Aromatic rings and aliphatic side chains lying beside arginines and lysines pose a double problem: a binder has to cover the greasy surface while leaving the charges either paired or in water. Such was the site on this target, an IstB-like ATP-binding protein domain-containing protein from Prevotellaceae.

Target sequence: MEVKDQSVFADVEKKEIFSIKIEDANGLLMRGLKFFTGEDAQWAPEYDEISDWLTDNKHKGLLCYGQCGRGKSLICEKIMPNIFRYYLRKNLIKFDGYEINDKRQLLRDCECSILIDDFGVEDVGKIYGETHNVFEEVVSLAEKRHQMLLLTTNLTLDEICDKYGERTLDRLRYLTRPVLFTGESFRK

The starting design was a minibinder of 66 residues with two helices: EDELERLLLQLLRQLQEGIDVFREFMREVFGDPDAEDEAEEFLEELGLEVFEFRAAIRRSRARRRR

The two are predicted to dock like this:
Amino acid sequence: MEVKDQSVFADVEKKEIFSIKIEDANGLLMRGLKFFTGEDAQWAPEYDEISDWLTDNKHKGLLCYGQCGRGKSLICEKIMPNIFRYYLRKNLIKFDGYEINDKRQLLRDCECSILIDDFGVEDVGKIYGETHNVFEEVVSLAEKRHQMLLLTTNLTLDEICDKYGERTLDRLRYLTRPVLFTGESFRK
Amino acid sequence: EDELERLLLQLLRQLQEGIDVFREFMREVFGDPDAEDEAEEFLEELGLEVFEFRAAIRRSRARRRR
């Protein structure tokens, strides 16, 4: 007897991040890019990695990193929630990097898929509350829960290591497929 | 006010703000000719999922406190 897999209460002992296997992911991603940027949307080489991830994520989330690359937030914030909802029947709940230190309890309580857009900008300037690095906590919980994480940042991997520590970077490498966005601004 | 309830309302706002874009995305990217009706069904389904999500969090907290 098959039990529906949308029950969030039935299996707190998940063994792995859920699988994504979208046929024609390349075409889907290209149509998504055209929808938001127009018919002259350009395909960057790193989008091949995103397409490969949509075709078979190998039980990993996604880490889009690098300076000012074209399309990190476009793909993760604009395109992916629609794909998650329509194809996967999953919610992708977005948090801005600015707010994660202020939303610690919700992030701890949220066991569905999470997008953190632009992490690394959550400054630590609270006067009497020293930073609990909420990002490190979210990554640690995602590892324990086999939780789907989509992450974007302008940091390099070295900068992530410097800011959050080598343990957190190792967890990110385990949990996500890192995709470097080298994107040139098309200033003309 | 209940922090969980406020965050749940924020999530609902996120979903509602994206519904028009999702409607067009369904039509243009997924090629679904019934996009308006499908978008209404998805919004209702998302609303139910948010309620179930909140309930699941409360059950998980109760289970961990045992």

All structures and binding outcomes here were predicted by computation, not measured. Each mutant of the binder was built on and compared with the baseline, meaning the best design up to that point.

## Mutant 1

Phe22→Ile + Arg61→Tyr changed both helices. Phe22, in helix 1, had rested against the target's Asn82, Arg85 and Tyr86, while Arg61, in helix 2, had no lasting contact. With these mutations, predicted binding came out weaker than for the baseline. No reliable bound arrangement emerged. Isoleucine may have been too short to replace the ring, though its effect was not isolated.

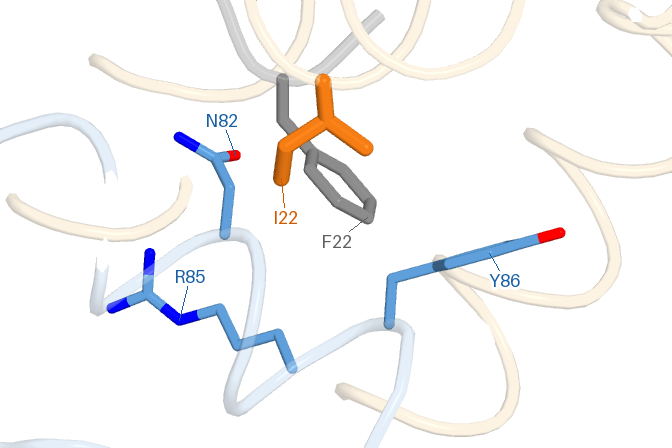
Phe22→Ile, with the old side chain in gray, the new one in orange, and target residues Asn82, Arg85 and Tyr86 in blue. Throughout, dashed lines are the polar contacts of just the one model drawn; the text goes by what most predictions agree on, which may be fewer bonds.

## Mutant 2

Leu46→Ile + Arg61→Asn modified helix 2, where Leu46 only grazed the target's Asn91 and Arg61 had no partner. Predicted affinity held steady, and the baseline was kept. Ile46 brushed the target's Val8 and Asn91, and Asn61 stayed unengaged, suggesting that neither position contributed much.

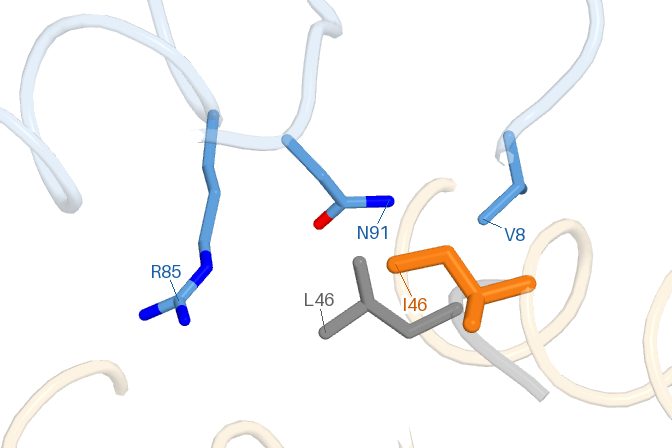
Leu46→Ile beside target residues Val8, Arg85 and Asn91.

## Mutant 3

Leu15→Arg + Glu24→Met + Ser60→Asp altered three charges. In helix 1, Leu15 had skimmed the target's Asn91 and Glu24 had leaned on its Phe35; Ser60, in helix 2, made no regular contact. The prediction: a worse binder. The complex could not be modelled with confidence, so the contacts offered no explanation.

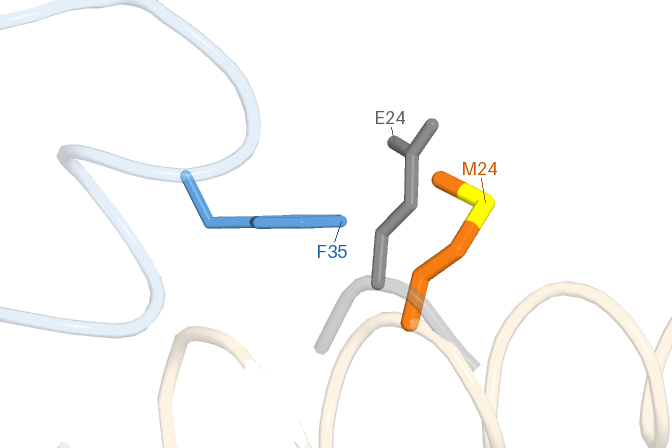
Glu24→Met next to the target's Phe35.

## Mutant 4

Leu11→Ala + Phe22→Lys + Leu46→Met replaced residues that lay, respectively, on the target's Ile93, on its Asn82, Arg85 and Tyr86, and just within reach of its Asn91. Relative to the baseline, the trio weakened the modelled association, leaving the binder's placement uncertain. Alanine probably gave up hydrophobic packing, and lysine would have brought a positive charge close to the target's Arg85.

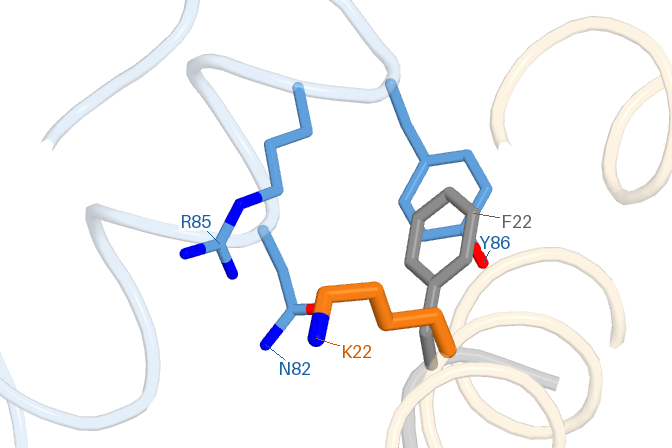
Phe22→Lys with target residues Asn82, Arg85 and Tyr86.

## Mutant 5

Phe22→Glu + Phe30→Val exchanged two rings that shared the target's Asn82 and Tyr86. Phe30, at the end of helix 1, had also reached the target's Leu28, Ile83 and Tyr87. With this pair, computed binding was weaker than for the baseline, and no convincing complex formed. Glutamate could in principle pair with the target's Arg85, but any such benefit apparently fell short of the nonpolar surface lost.

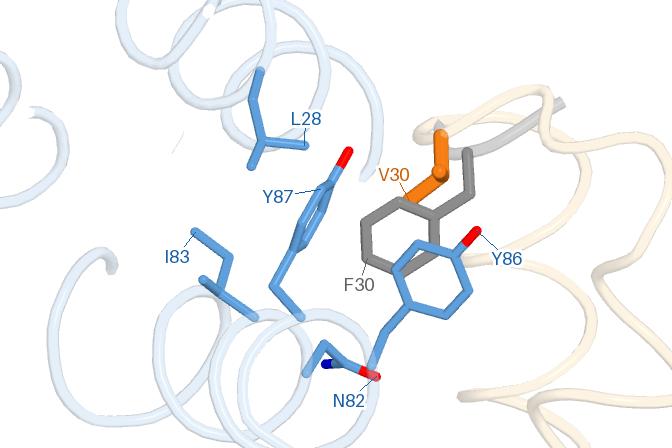
Phe30→Val among target residues Leu28, Asn82, Ile83, Tyr86 and Tyr87.

## Mutant 6

The binder was next modified through Phe25→Leu + Phe30→His. Phe25, in helix 1, had covered the target's Gly32, Phe35, Phe36 and Asn82, and Phe30 the adjoining patch around its Tyr86 and Tyr87. Predicted affinity fell, with no dependable pose to inspect. A smaller side chain at one position and a more polar one at the other plausibly left this greasy surface poorly covered.

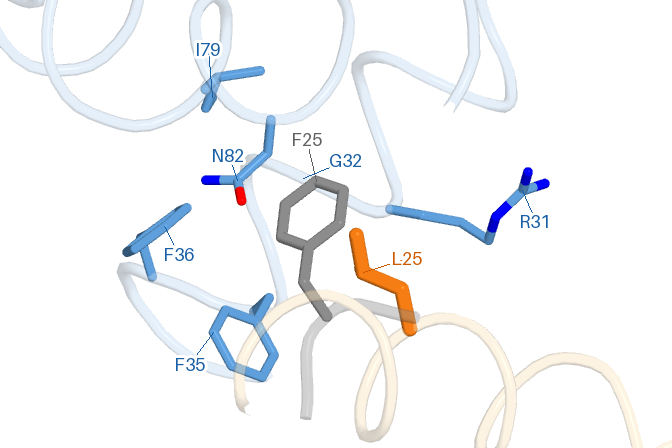
Phe25→Leu near target residues Gly32, Phe35, Phe36 and Asn82.

## Mutant 7

Glu24→Thr + Phe30→Met changed a neighbor of the target's Phe35 and the ring spanning its Leu28, Asn82, Ile83, Tyr86 and Tyr87. The computed result: essentially no change in binding, so the baseline stood. Thr24 still met the target's Phe35, and Met30 retained its Leu28, Tyr86 and Tyr87. Elsewhere, binder Phe42 gained target Arg89, while binder Phe25 lost target Gly32. Position 30 seemed not to require a ring.

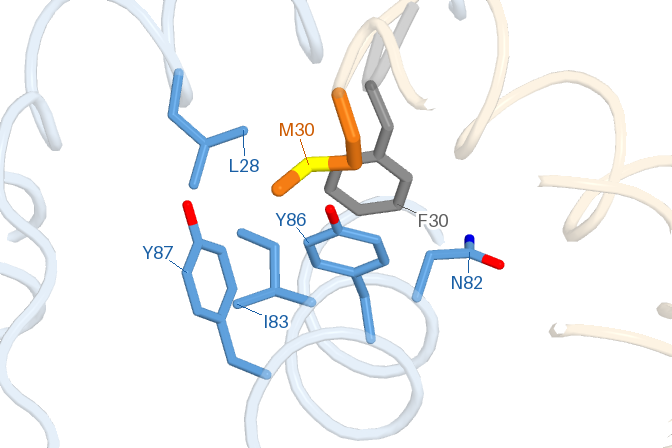
Phe30→Met with target residues Leu28, Asn82, Ile83, Tyr86 and Tyr87.

## Mutant 8

Leu7→Lys + Leu11→Phe + Glu49→Asp involved the other end of the interface. The two helix 1 leucines had touched the target's Leu106 and Ile93, respectively, and Glu49, in helix 2, had hydrogen-bonded to its Asn91. Compared with the baseline, the mutations weakened the predicted association, and the binding geometry was unresolved. Repulsion from the target's Lys103, crowding by the new ring or aspartate's shorter reach could each have contributed.

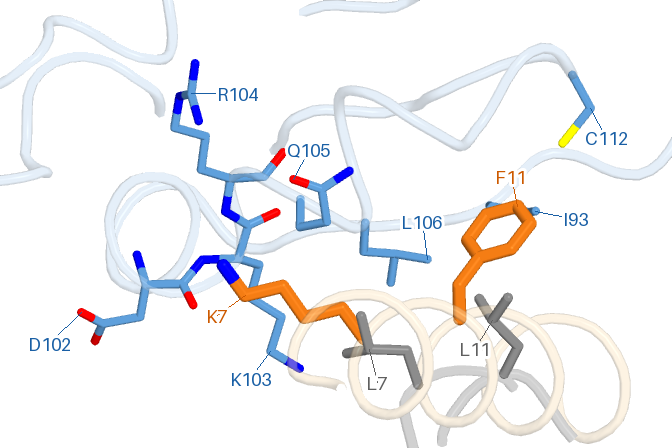
Leu7→Lys + Leu11→Phe laid onto the earlier design's pose, near target residues Ile93, Lys103 and Leu106.

## Mutant 9

Gln14→Trp + Phe25→Ser both fell in helix 1. Gln14 had lain against the target's Lys94 and hydrogen-bonded to its backbone, while Phe25 had adjoined the target's Phe35 and Phe36. With both mutations, binding was predicted to be weaker than for the baseline. No trustworthy pose was found, perhaps because serine offered little packing surface and tryptophan could not reproduce the amide's hydrogen bond.

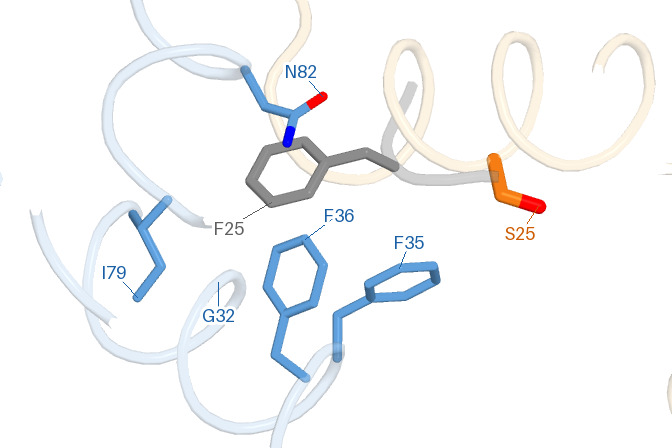
Phe25→Ser facing target residues Gly32, Phe35, Phe36 and Asn82.

## Mutant 10

Phe22→Asn + Ile57→Asp put polar groups in place of the ring on the target's Asn82, Arg85 and Tyr86 and of a helix 2 residue without a regular target partner. Expected affinity dropped, and the binder could not be placed reliably. Asparagine likely covered less of the target's Tyr86, although aspartate might also have destabilized helix 2.

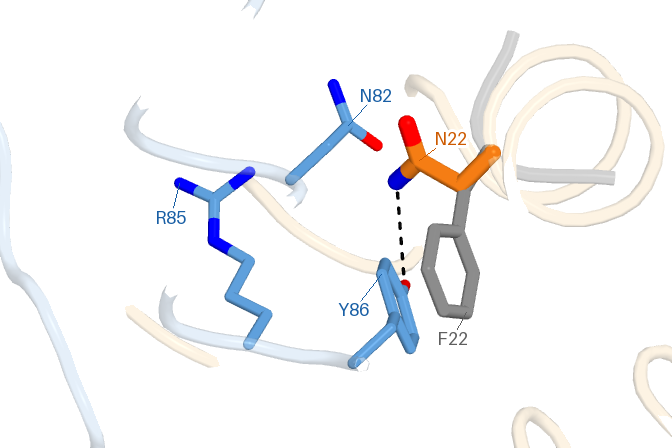
Phe22→Asn beside target residues Asn82, Arg85 and Tyr86.

## Mutant 11

Leu46→Ile + Glu49→Val changed two neighbors of the target's Asn91, the first a glancing contact and the second a hydrogen-bond partner. The modelled outcome: about the same binding, and neither mutation was kept. The pose shifted, leaving Ile46 unengaged and Val49 just touching the target's Asn91 and Ile93. Binder Glu41 formed a salt bridge with target Arg89, and binder Phe53 met target Leu106, possibly offsetting the lost hydrogen bond.

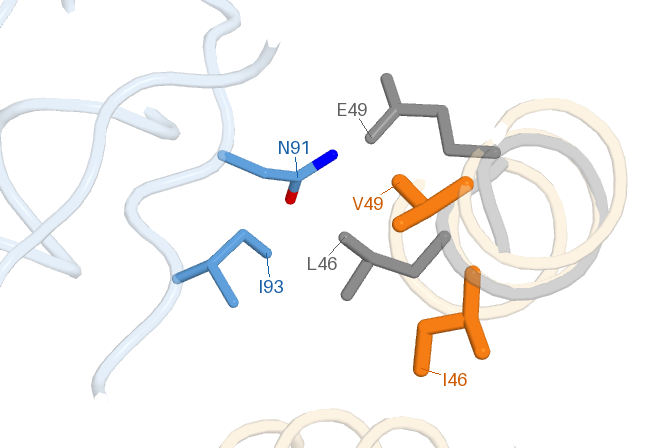
Glu49→Val + Leu46→Ile near target residues Asn91 and Ile93, with the old binder laid onto the new pose.

## Mutant 12

Leu7→Asn + Phe30→Ile altered opposite ends of helix 1, where Leu7 had touched the target's Leu106 and Phe30 its Leu28, Asn82, Ile83, Tyr86 and Tyr87. Relative to the baseline, the pair greatly strengthened the predicted association, and this mutant became the new baseline.

The binder settled differently, with Asn7 against the target's Lys103 and Ile30 against its Tyr86 and Tyr87. Binder Leu4 gained target Gln105 and Leu106, and binder Leu11 gained target Phe95. Meanwhile, binder Phe25 lost target Gly32, and Asp32 in the binder's loop lost its hydrogen bond to target Tyr86. The benefit may have come from reseating the whole helix, and neither mutation could be credited alone.

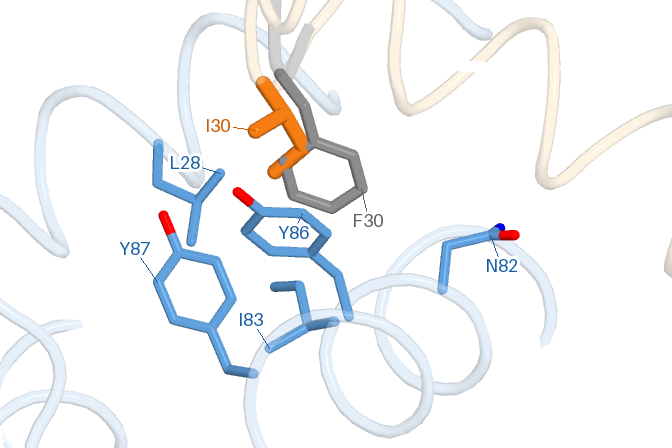
Phe30→Ile among target residues Leu28, Asn82, Ile83, Tyr86 and Tyr87.

## Mutant 13

Met26→Leu + Glu45→Met followed. Met26, in helix 1, had rested on the target's Tyr86; Glu45, in helix 2, no longer held its original salt bridge to the target's Arg89. With these mutations, computed binding came out stronger than for the baseline, and both were carried forward.

Leu26 stayed on the target's Tyr86, Met45 found no stable partner, and the recently gained contacts of binder Leu4 and Leu11 disappeared. The contacts therefore did not explain the improvement, though leucine, being less flexible than methionine, may have cost less to hold in place.

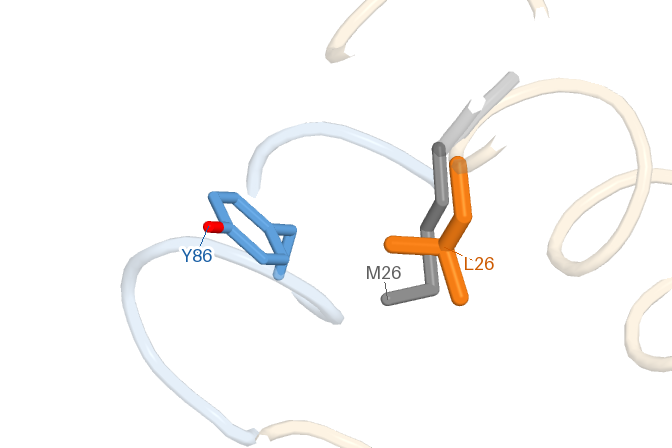
Met26→Leu next to the target's Tyr86.

## Mutant 14

Val29→Ile + Glu49→Asp lengthened one side chain and shortened another. Val29, in helix 1, had nestled against the target's Arg31, Gly32 and Phe35, with a backbone hydrogen bond to that arginine. Glu49 by now hydrogen-bonded to the target's Ser7 and touched its Val8. Predicted affinity fell sharply. Ile29 lost only the target's Gly32, while Asp49 lost both partners. Aspartate was probably too short for this pose, and isoleucine perhaps too bulky to sit against the glycine.

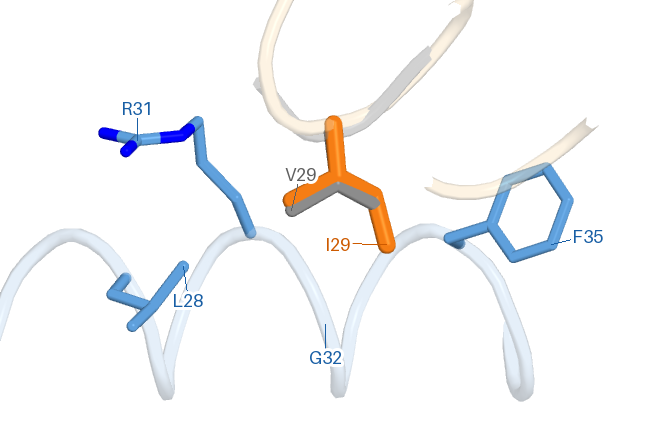
Val29→Ile with target residues Leu28, Arg31, Gly32 and Phe35.

## Mutant 15

Phe22→Asp + Glu24→Tyr replaced the ring on the target's Asn82, Arg85 and Tyr86 with an acid, and the acid on its Phe35 with a ring. The prediction: a far worse binder, without a credible bound structure. A ring at position 24 apparently could not make up for one removed from position 22.

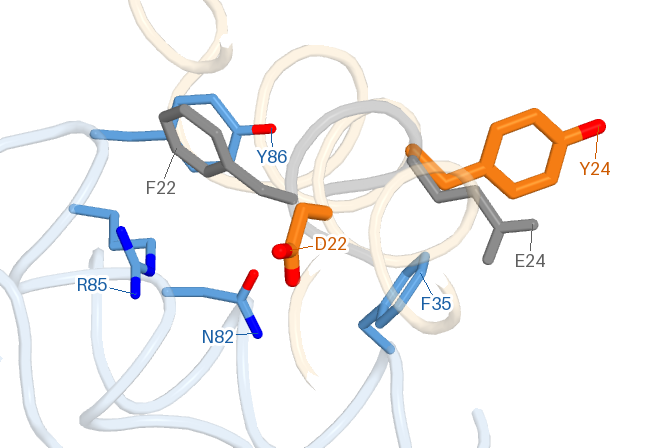
Phe22→Asp + Glu24→Tyr near target residues Phe35, Asn82, Arg85 and Tyr86.

## Mutant 16

Phe22→Leu + Phe25→Tyr changed two rings touching the target's Asn82, the first of which also met its Arg85 and Tyr86. Against the baseline, the pair greatly weakened the modelled association and yielded no well-defined pose. Leucine may have lacked the necessary flat face, or tyrosine's hydroxyl may have been buried without a partner.

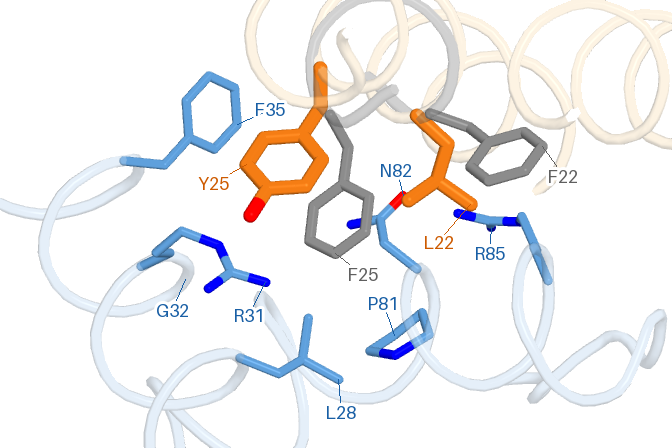
Phe25→Tyr + Phe22→Leu laid onto the earlier design's pose, near target residues Leu28, Phe35, Asn82 and Arg85.

## Mutant 17

Glu17→Asp + Phe25→Trp + Glu38→Leu spanned both helices. Glu17, in helix 1, had no persistent contact, Phe25 touched only the target's Asn82, and Glu38, in helix 2, made a backbone hydrogen bond to the target's Arg89. With all three, predicted binding came out stronger than for the baseline, and they were retained.

Trp25 reached the target's Leu28, Phe35, Asn82, Ile83 and Tyr86, and Leu38 lay against its Tyr86 and Arg89. Binder Leu15 and Phe42 gained target Asn91, while binder Val29 lost target Gly32. The larger indole plausibly bridged the two helical stretches of the target, with leucine adding nonpolar cover, but their contributions were not separated.

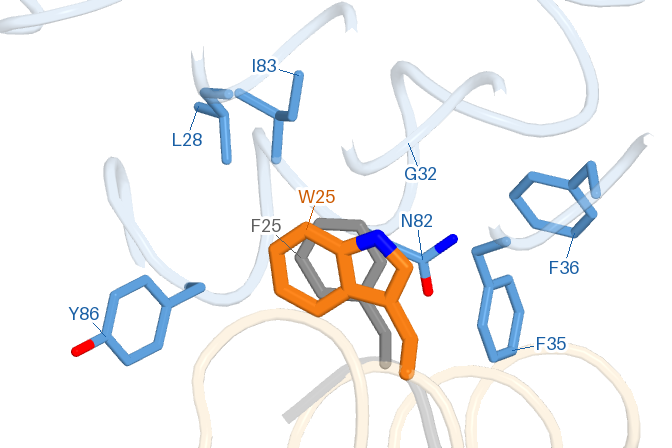
Phe25→Trp among target residues Leu28, Phe35, Asn82, Ile83 and Tyr86.

## What the predictions favored

Mutant 17 was the best design overall, predicted to bind far better than the start and with a confidently modelled interface. It carried Leu7→Asn + Glu17→Asp + Phe25→Trp + Met26→Leu + Phe30→Ile + Glu38→Leu + Glu45→Met.

Final sequence: EDELERNLLQLLRQLQDGIDVFREWLREVIGDPDAEDLAEEFLEMLGLEVFEFRAAIRRSRARRRR

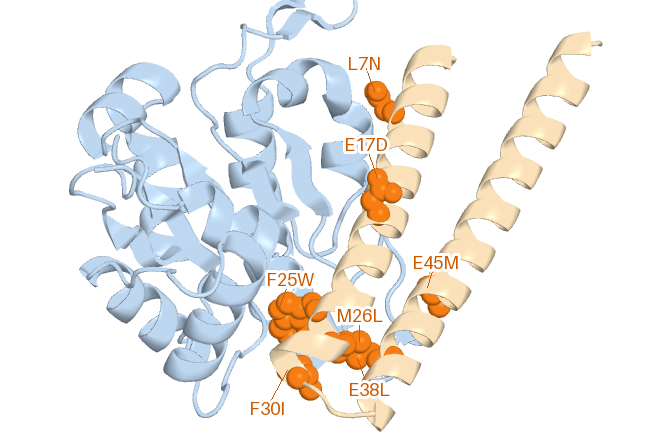
The final complex, with the target in pale blue, the binder in pale orange and side chains differing from the start as orange spheres.

The predictions favored a hydrophobic face on helix 1 covering the target's Phe35, Asn82 and Tyr86. Its best version had phenylalanine at binder position 22, tryptophan at 25, leucine at 26, valine at 29 and isoleucine at 30, supported from helix 2 by leucine at 38. Further along, binder Leu11 covered target Ile93 amid polar contacts: binder Asn7 and Gln10 met target Lys103, binder Gln14 bonded to the backbone of target Lys94, and binder Glu49 reached target Ser7.

Because mutations always came in groups, what to avoid remained an inference. Every mutant lacking Phe22 was predicted to bind worse, whether the replacement was aliphatic, polar or charged. So were those with leucine, serine or tyrosine at 25, or aspartate at 49. Positions 24, 30 and 46 accepted some changes. Above all, the predictions favored keeping Phe22 and a large, mostly nonpolar ring at 25, with aliphatic side chains packed around them.